Client: A proline in a helix of the target, a bacterial HNH endonuclease, marks the site where this 64-residue minibinder is modelled to sit.

The target sequence is: MPFIIEVTEQDIRREKDKARELRKTRWWQNIIAKGVCHWCGESFPKEELTMDHVVPITRGGSSSRGNLVPACKECNSRKKYLLPLEWEEWLNSAKDEK

The starting binder is: GNNETGAERSARYRLINMLFMKKERLLARLKRMKASGRASPEEIERTRREIKETIDLIIFLMLQ

Predicted starting complex, target first:
Amino acid sequence: MPFIIEVTEQDIRREKDKARELRKTRWWQNIIAKGVCHWCGESFPKEELTMDHVVPITRGGSSSRGNLVPACKECNSRKKYLLPLEWEEWLNSAKDEK
Amino acid sequence: GNNETGAERSARYRLINMLFMKKERLLARLKRMKASGRASPEEIERTRREIKETIDLIIFLMLQ
């Protein structure tokens, strides 16, 4: 199922289980081995990279390769609480500090 | 993407935001259709497809 239509507790559990299995795959291990957060572009030890759903499970996203990127804990945490326009504003401020 | 300007990113995120709101409205509509029991299987499937397409476009734009 390419996405979650009705986001029930059962759907969330199923997608989290799928994500857990995907973390074990060579595909995902190769991604985090590169050590780069997709959002901020900075380098991190693989232990500090999380599996981020571009569209979160709770908002209808699925655990598929096309919806998953490596993200540092800072970006993953911030993105979770922000609407798209707020997220873009945060990304712009982070880049301007360079 | 590479070479993306701040104005181009802002325009991209405005579109993402509009699509996000559309996705939310479609999810609410689907929930109502299922709760009523009056929607045909074809109407339900069409709405599901539109939700999937909207989510796929959000993902595509977010990953530019």

How do they fit together?

Consultant: All structures and binding effects here are computed, not measured. The binder's first helix lays Tyr13, Ile16 and Phe20 against that proline, target Pro84. Its second helix runs Ile55, Ile58, Ile59, Met62 and Leu63 along the target's loops. I will always mark target residues as such; all others are the binder's.

Client: For the first round, weaker or stronger: the binder with asparagine in place of Leu63?

Consultant: Much weaker, by prediction. Leu63, at the end of the second helix, rests against target His38 and Val54, and the variant has no reliable bound position. A polar amide probably suits that patch less well than leucine's hydrocarbon.

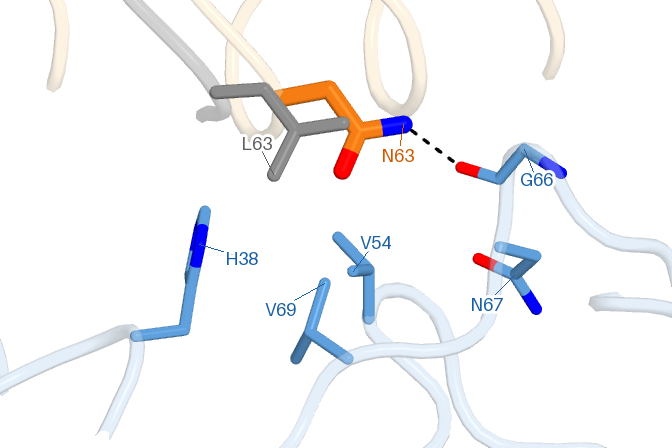
Asparagine (orange) in place of Leu63 (gray), with target residues in blue, including His38 and Val54. These views use one predicted model apiece and draw its polar contacts as dashes; some don't hold up in repeat predictions, and the text doesn't count them.

Client: Which way does affinity shift with glutamine in place of Leu27 and threonine in place of Ile59?

Consultant: Downward; predicted affinity drops sharply. Leu27 meets target Ile5, and Ile59 meets target Asn67, whereas the variant cannot be placed with confidence. Both helices lose hydrophobic surface, a plausible cause, but the two effects cannot be separated.

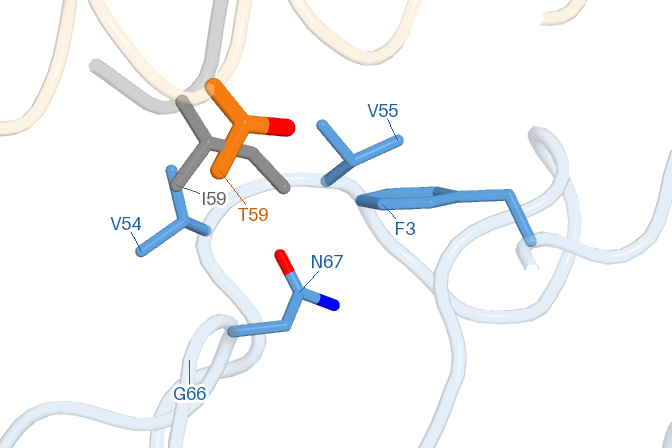
Threonine in place of Ile59, with target Val54, Val55 and Asn67.

Client: What is the expected outcome of tryptophan in place of Arg14?

Consultant: Probably unchanged binding. Either side chain only grazes target Leu85, so this first-helix position seems peripheral. Elsewhere, Phe20 picks up target Val55 while Asn17 loses target Leu85. The starting binder remains the best design so far.

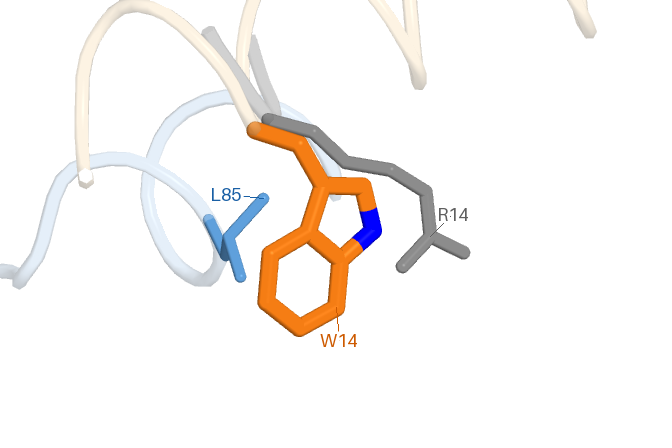
Tryptophan in place of Arg14, with target Leu85.

Client: Do proline in place of Arg9, arginine in place of Lys34 and isoleucine in place of Leu63 strengthen the hold?

Consultant: No, predicted binding gets weaker. Arg9 hydrogen-bonds to target Asn92, Lys34 forms a salt bridge with target Glu6, and Leu63 covers target His38 and Val54. The new contacts are uncertain. Proline may disturb the first helix, and isoleucine's branching may fit poorly, but no substitution is isolated.

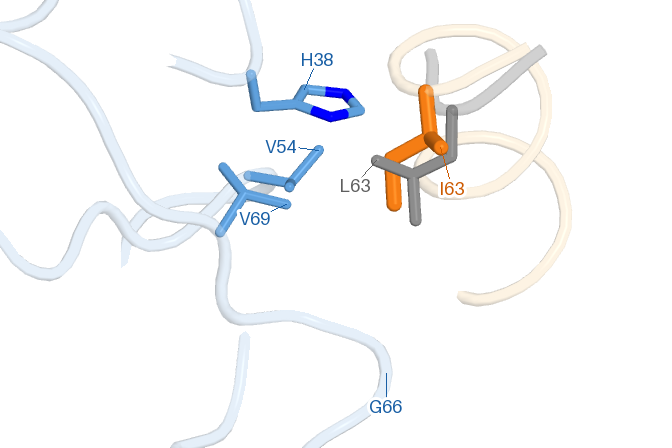
Isoleucine in place of Leu63, with target His38 and Val54.

Client: Do serine in place of Arg9 and tyrosine in place of Lys34 weaken the interaction?

Consultant: Yes, the modelled interaction weakens greatly, and no dependable complex emerges. Tyrosine cannot keep the salt bridge to target Glu6, and serine is probably too short to reach target Asn92. Any relief from removing Arg9's positive charge near target Lys95 appears insufficient.

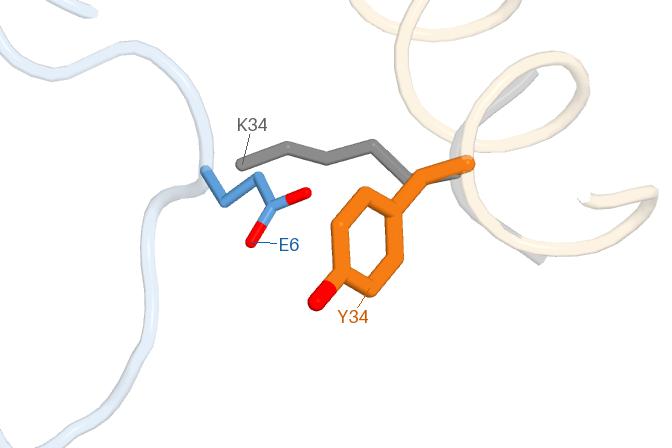
Tyrosine in place of Lys34, overlaid on the earlier design's pose, with target Glu6.

Client: Weaker or stronger with tryptophan in place of Asn17?

Consultant: Weaker, the prediction says. Asn17 sits on the first helix against target Leu85, and with tryptophan the binder's placement becomes uncertain. There may be too little room for a double ring.

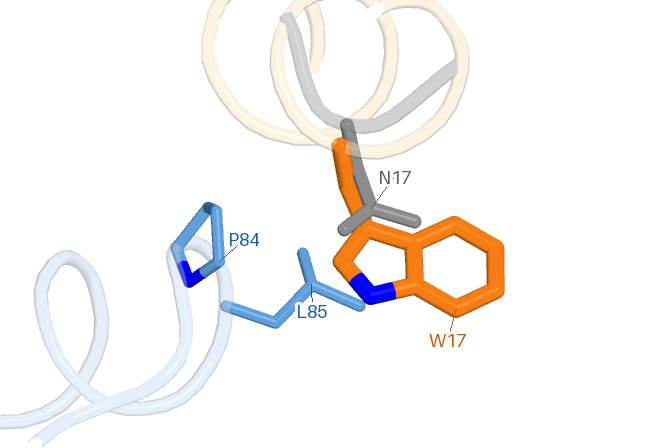
Tryptophan in place of Asn17, with target Pro84 and Leu85.

Client: Predict how tyrosine in place of Met62 shifts affinity.

Consultant: Upward; affinity likely rises. Tyrosine keeps methionine's contacts with target Trp39 and Val54 and also reaches target Lys79. A ring with a polar tip plausibly suits a hydrophobic patch bordered by a charge. On the first helix, Ser10 gains a hydrogen bond to target Glu88, Arg14 meets target Leu85, and Phe20 meets target Val55. This becomes the best design so far.

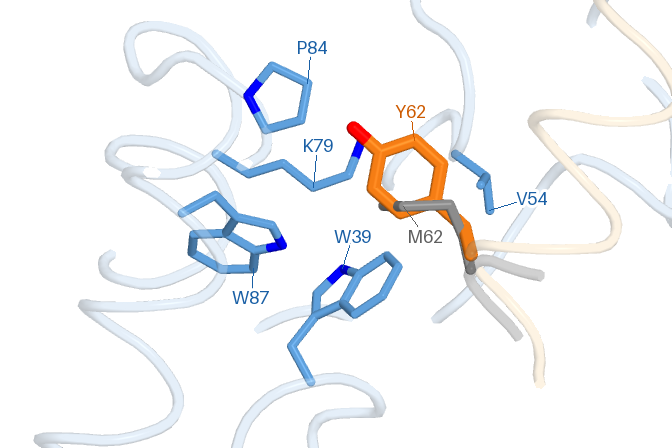
Tyrosine in place of Met62, with target Trp39, Val54 and Lys79.

Client: What should I expect from valine in place of Leu30, tyrosine in place of Arg48 and valine in place of Leu63?

Consultant: Probably much diminished binding. Position 30 draws back from target Glu6. Tyr48 stays against target Ile5 but forfeits arginine's salt bridge to target Glu6. The shorter Val63 keeps target Val54 and loses target His38. Any of these losses could contribute.

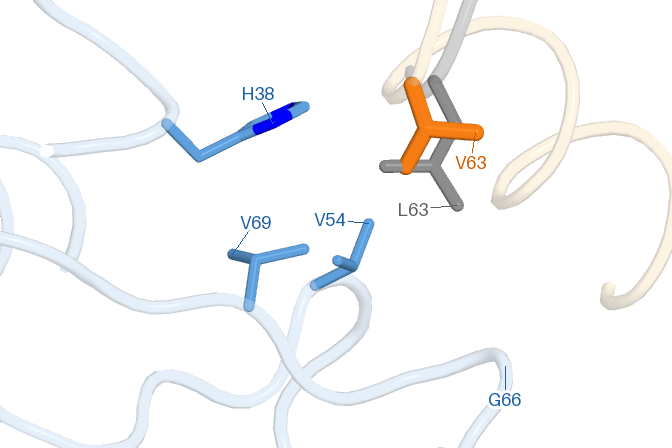
Valine in place of Leu63, with target His38 and Val54.

Client: Do valine in place of Ile58 and phenylalanine in place of Tyr62 strengthen binding?

Consultant: No, computed binding gets far weaker. Valine, a carbon shorter, loses isoleucine's steady contact with target Val55. Phe62 stays on target Trp39 and Val54 but trades target Lys79 for Pro84. The first helix also loses contacts, and Phe20 exchanges target Val55 for Leu83. This round alone cannot apportion the damage.

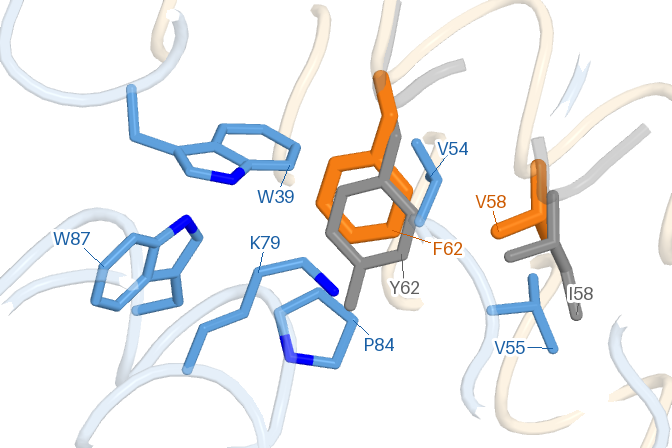
Phenylalanine in place of Tyr62 and valine in place of Ile58, with target Trp39, Val55 and Lys79.

Client: Does phenylalanine in place of Tyr62 weaken the interaction by itself?

Consultant: Yes, it is predicted to weaken it greatly. The ring still lies against target Trp39 and Val54, but contact with target Lys79 disappears, and Arg14 leaves target Leu85. Only the hydroxyl has been removed, which suggests that tyrosine's advantage depends on that polar tip.

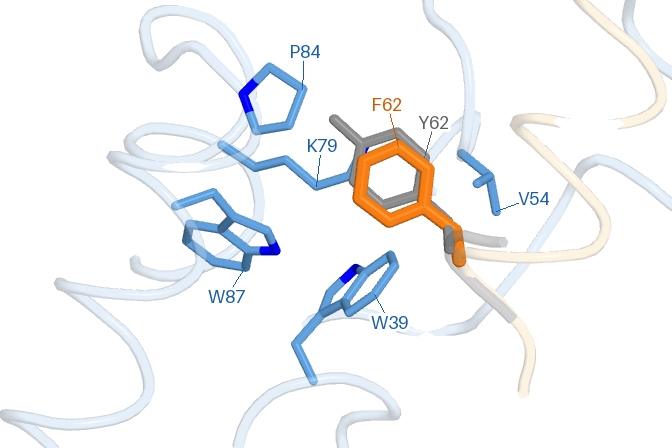
Phenylalanine in place of Tyr62, with target Trp39, Val54 and Lys79.

Client: Weaker or stronger: tyrosine in place of Ser10, tryptophan in place of Phe20 and glutamine in place of Ile55?

Consultant: Weaker, as modelled. Tyr10 leans on target Leu85, giving up serine's hydrogen bond to target Glu88. Trp20 keeps target Arg59 and Pro84 but loses target Val55. Gln55 retains target Phe3 and Val55 and hydrogen-bonds to the backbone of target Gly60.

Other contacts appear, including a salt bridge from Glu24 to target Arg59, but Ile58 and Ile59 come away from target Val55 and Asn67. The lost packing may outweigh the new polar contacts.

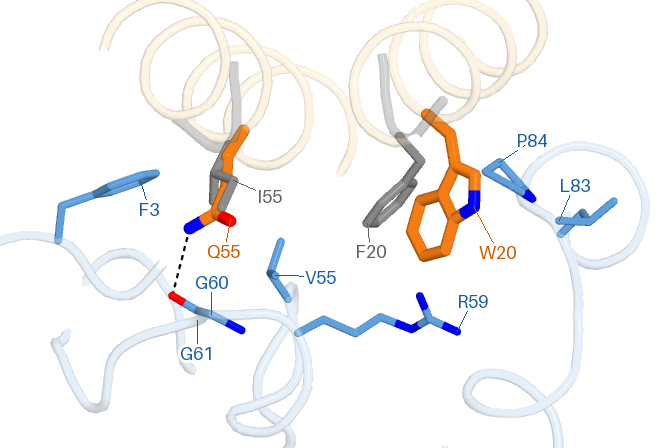
Glutamine in place of Ile55 and tryptophan in place of Phe20, with target Val55, Arg59, Gly60 and Pro84.

Client: In which direction does aspartate in place of Glu24 move affinity?

Consultant: Upward; predicted affinity rises. Glu24, on the first helix, has no consistent partner, while aspartate brushes target Arg59. Opposite charges may help, but the contact is faint, Asn17 loosens from target Pro84, and Arg48 loses its salt bridge to target Glu6. The contacts therefore do not fully explain the gain. Asp24 is carried forward with Tyr62.

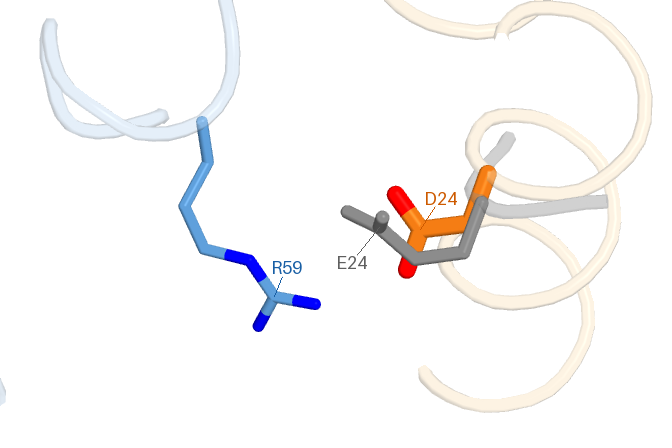
Aspartate in place of Glu24, with target Arg59.

Client: What is the expected outcome of serine in place of Gly1, alanine in place of Asn17 and valine in place of Leu30?

Consultant: Probably improved binding. Ala17 settles against target Pro84, which asparagine only skims. Position 1, in a loop, makes no lasting contact, and position 30 grazes target Ile5 either way. Small, helix-favoring alanine is a plausible contributor, though this round does not isolate it. All three join the best design so far.

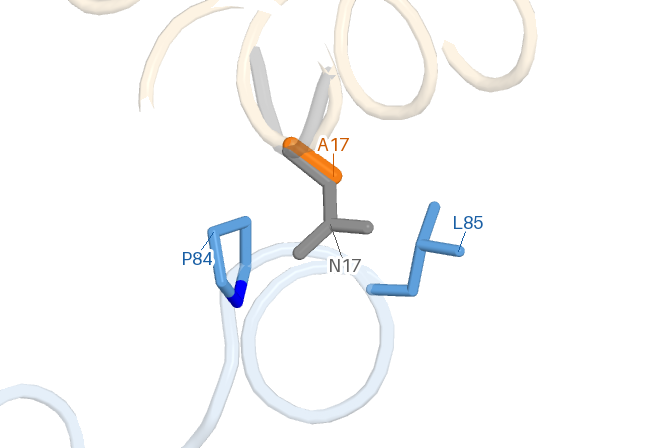
Alanine in place of Asn17, with target Pro84 and Leu85.

Client: Does arginine in place of Tyr13 strengthen the binder's hold?

Consultant: No, predicted binding gets far weaker. Tyr13 nestles against target Pro84, Trp87 and Glu88, and the arginine variant finds no convincing fit. A flexible, charged chain apparently cannot replace the flat ring, even with target Glu88 nearby.

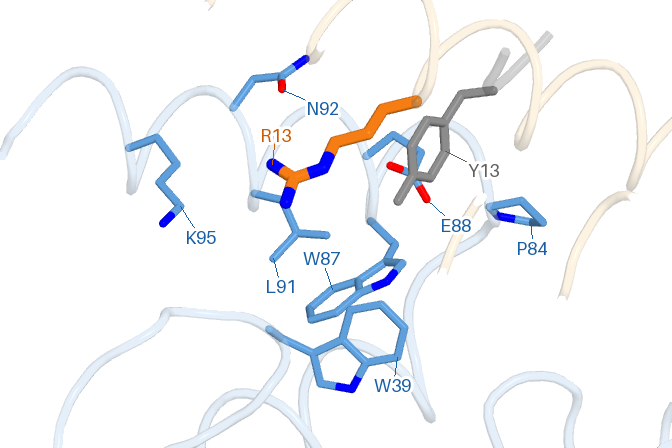
Arginine in place of Tyr13, with target Pro84, Trp87 and Glu88.

Client: Do phenylalanine in place of Ala17, methionine in place of Val30 and phenylalanine in place of Ile59 weaken the interaction?

Consultant: Yes, severely, by prediction. Ala17 lies on target Pro84, Val30 lightly touches target Ile5, and Ile59 sits against target Val55 and Asn67. Their replacements cannot be located reliably. All are larger, so crowding is plausible, and would agree with the tryptophan result at position 17.

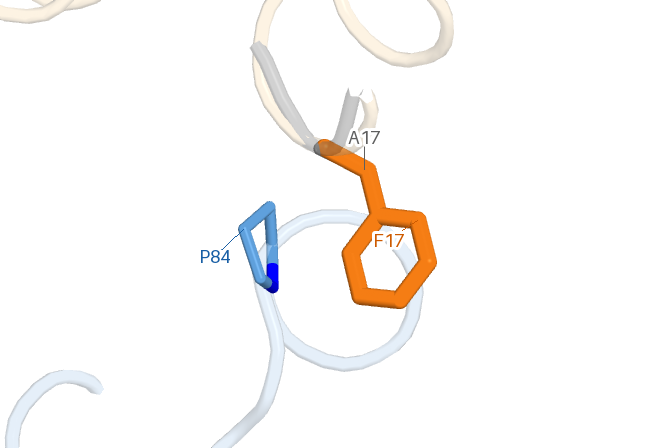
Phenylalanine in place of Ala17, overlaid on the earlier design's pose, with target Pro84.

Client: Predict the shift with arginine in place of Ser10 and tyrosine in place of Lys31.

Consultant: Upward; affinity is expected to rise. Serine's hydrogen bond to target Glu88 gives way to glancing contacts with target Leu85 and Glu88, and Tyr31 loses lysine's faint touch on target Glu6. Arginine may be drawn to the nearby negative charge, but these contacts leave the improvement unexplained. Both substitutions are kept.

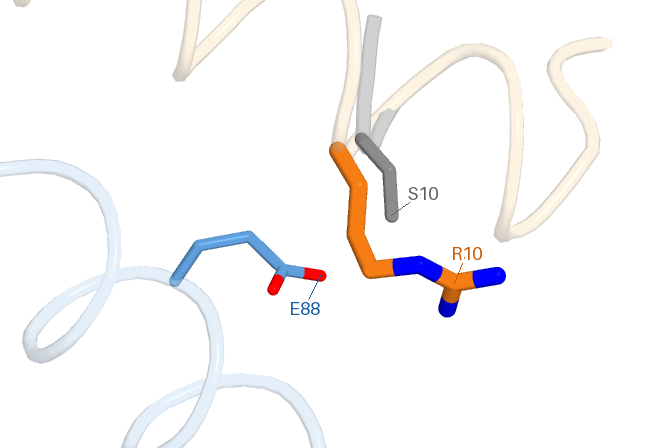
Arginine in place of Ser10, with target Glu88.

Client: What outcome is expected from aspartate in place of Tyr13?

Consultant: Probably greatly diminished binding. The ring that covers target Pro84, Trp87 and Glu88 is gone, and the binder's position is unresolved. Aspartate may repel target Glu88, but since arginine also fares badly, losing the ring is the likelier shared cause.

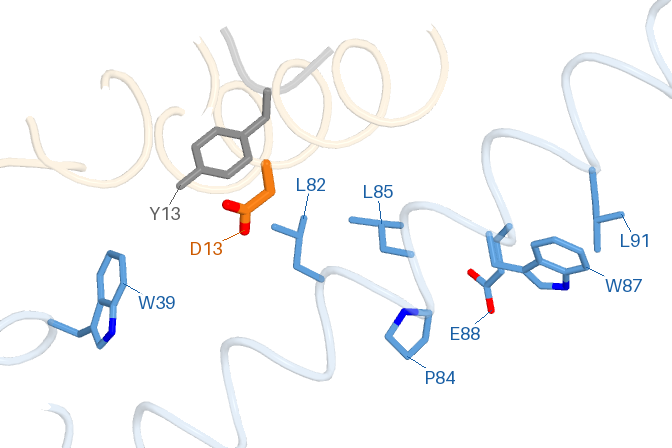
Aspartate in place of Tyr13, with target Pro84, Trp87 and Glu88.

Client: Which design ranks best overall?

Consultant: The one carrying Ser1, Arg10, Ala17, Asp24, Val30, Tyr31 and Tyr62, which is predicted to bind far better than the start.

Its sequence is: SNNETGAERRARYRLIAMLFMKKDRLLARVYRMKASGRASPEEIERTRREIKETIDLIIFLYLQ

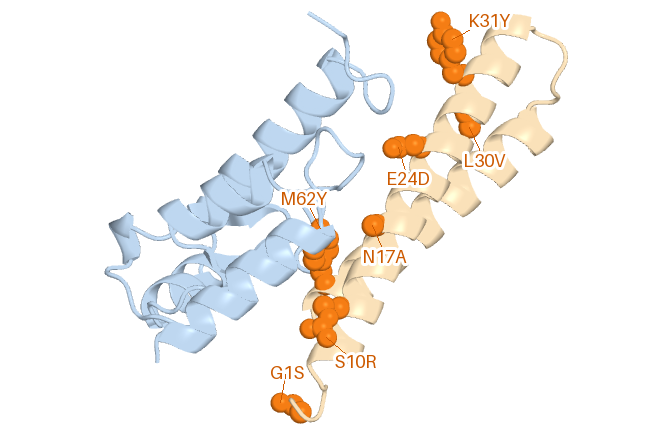
The whole final complex, with the target pale blue, the binder pale orange and side chains that differ from the start as orange spheres.

Client: What does this target want from a binder?

Consultant: On the first helix, the predictions favor close packing around target Pro84, with aromatic Tyr13, hydrophobic Ile16 and Phe20, and a small residue at 17. They also favor aspartate at 24, which forms a salt bridge with target Arg59 in the final model.

On the second helix, they favor tyrosine at 62, hydroxyl included, spanning target Trp39, Val54 and Lys79, and leucine at 63 against target His38 and Val54. Isoleucines at 55, 58 and 59 cover target Val55, though they and Phe20 are varied only in combinations, and Ile16 not at all.

The predictions argue against a charge in place of the ring at 13, bulk at 17, phenylalanine at 62, and a polar or shorter side chain at 63.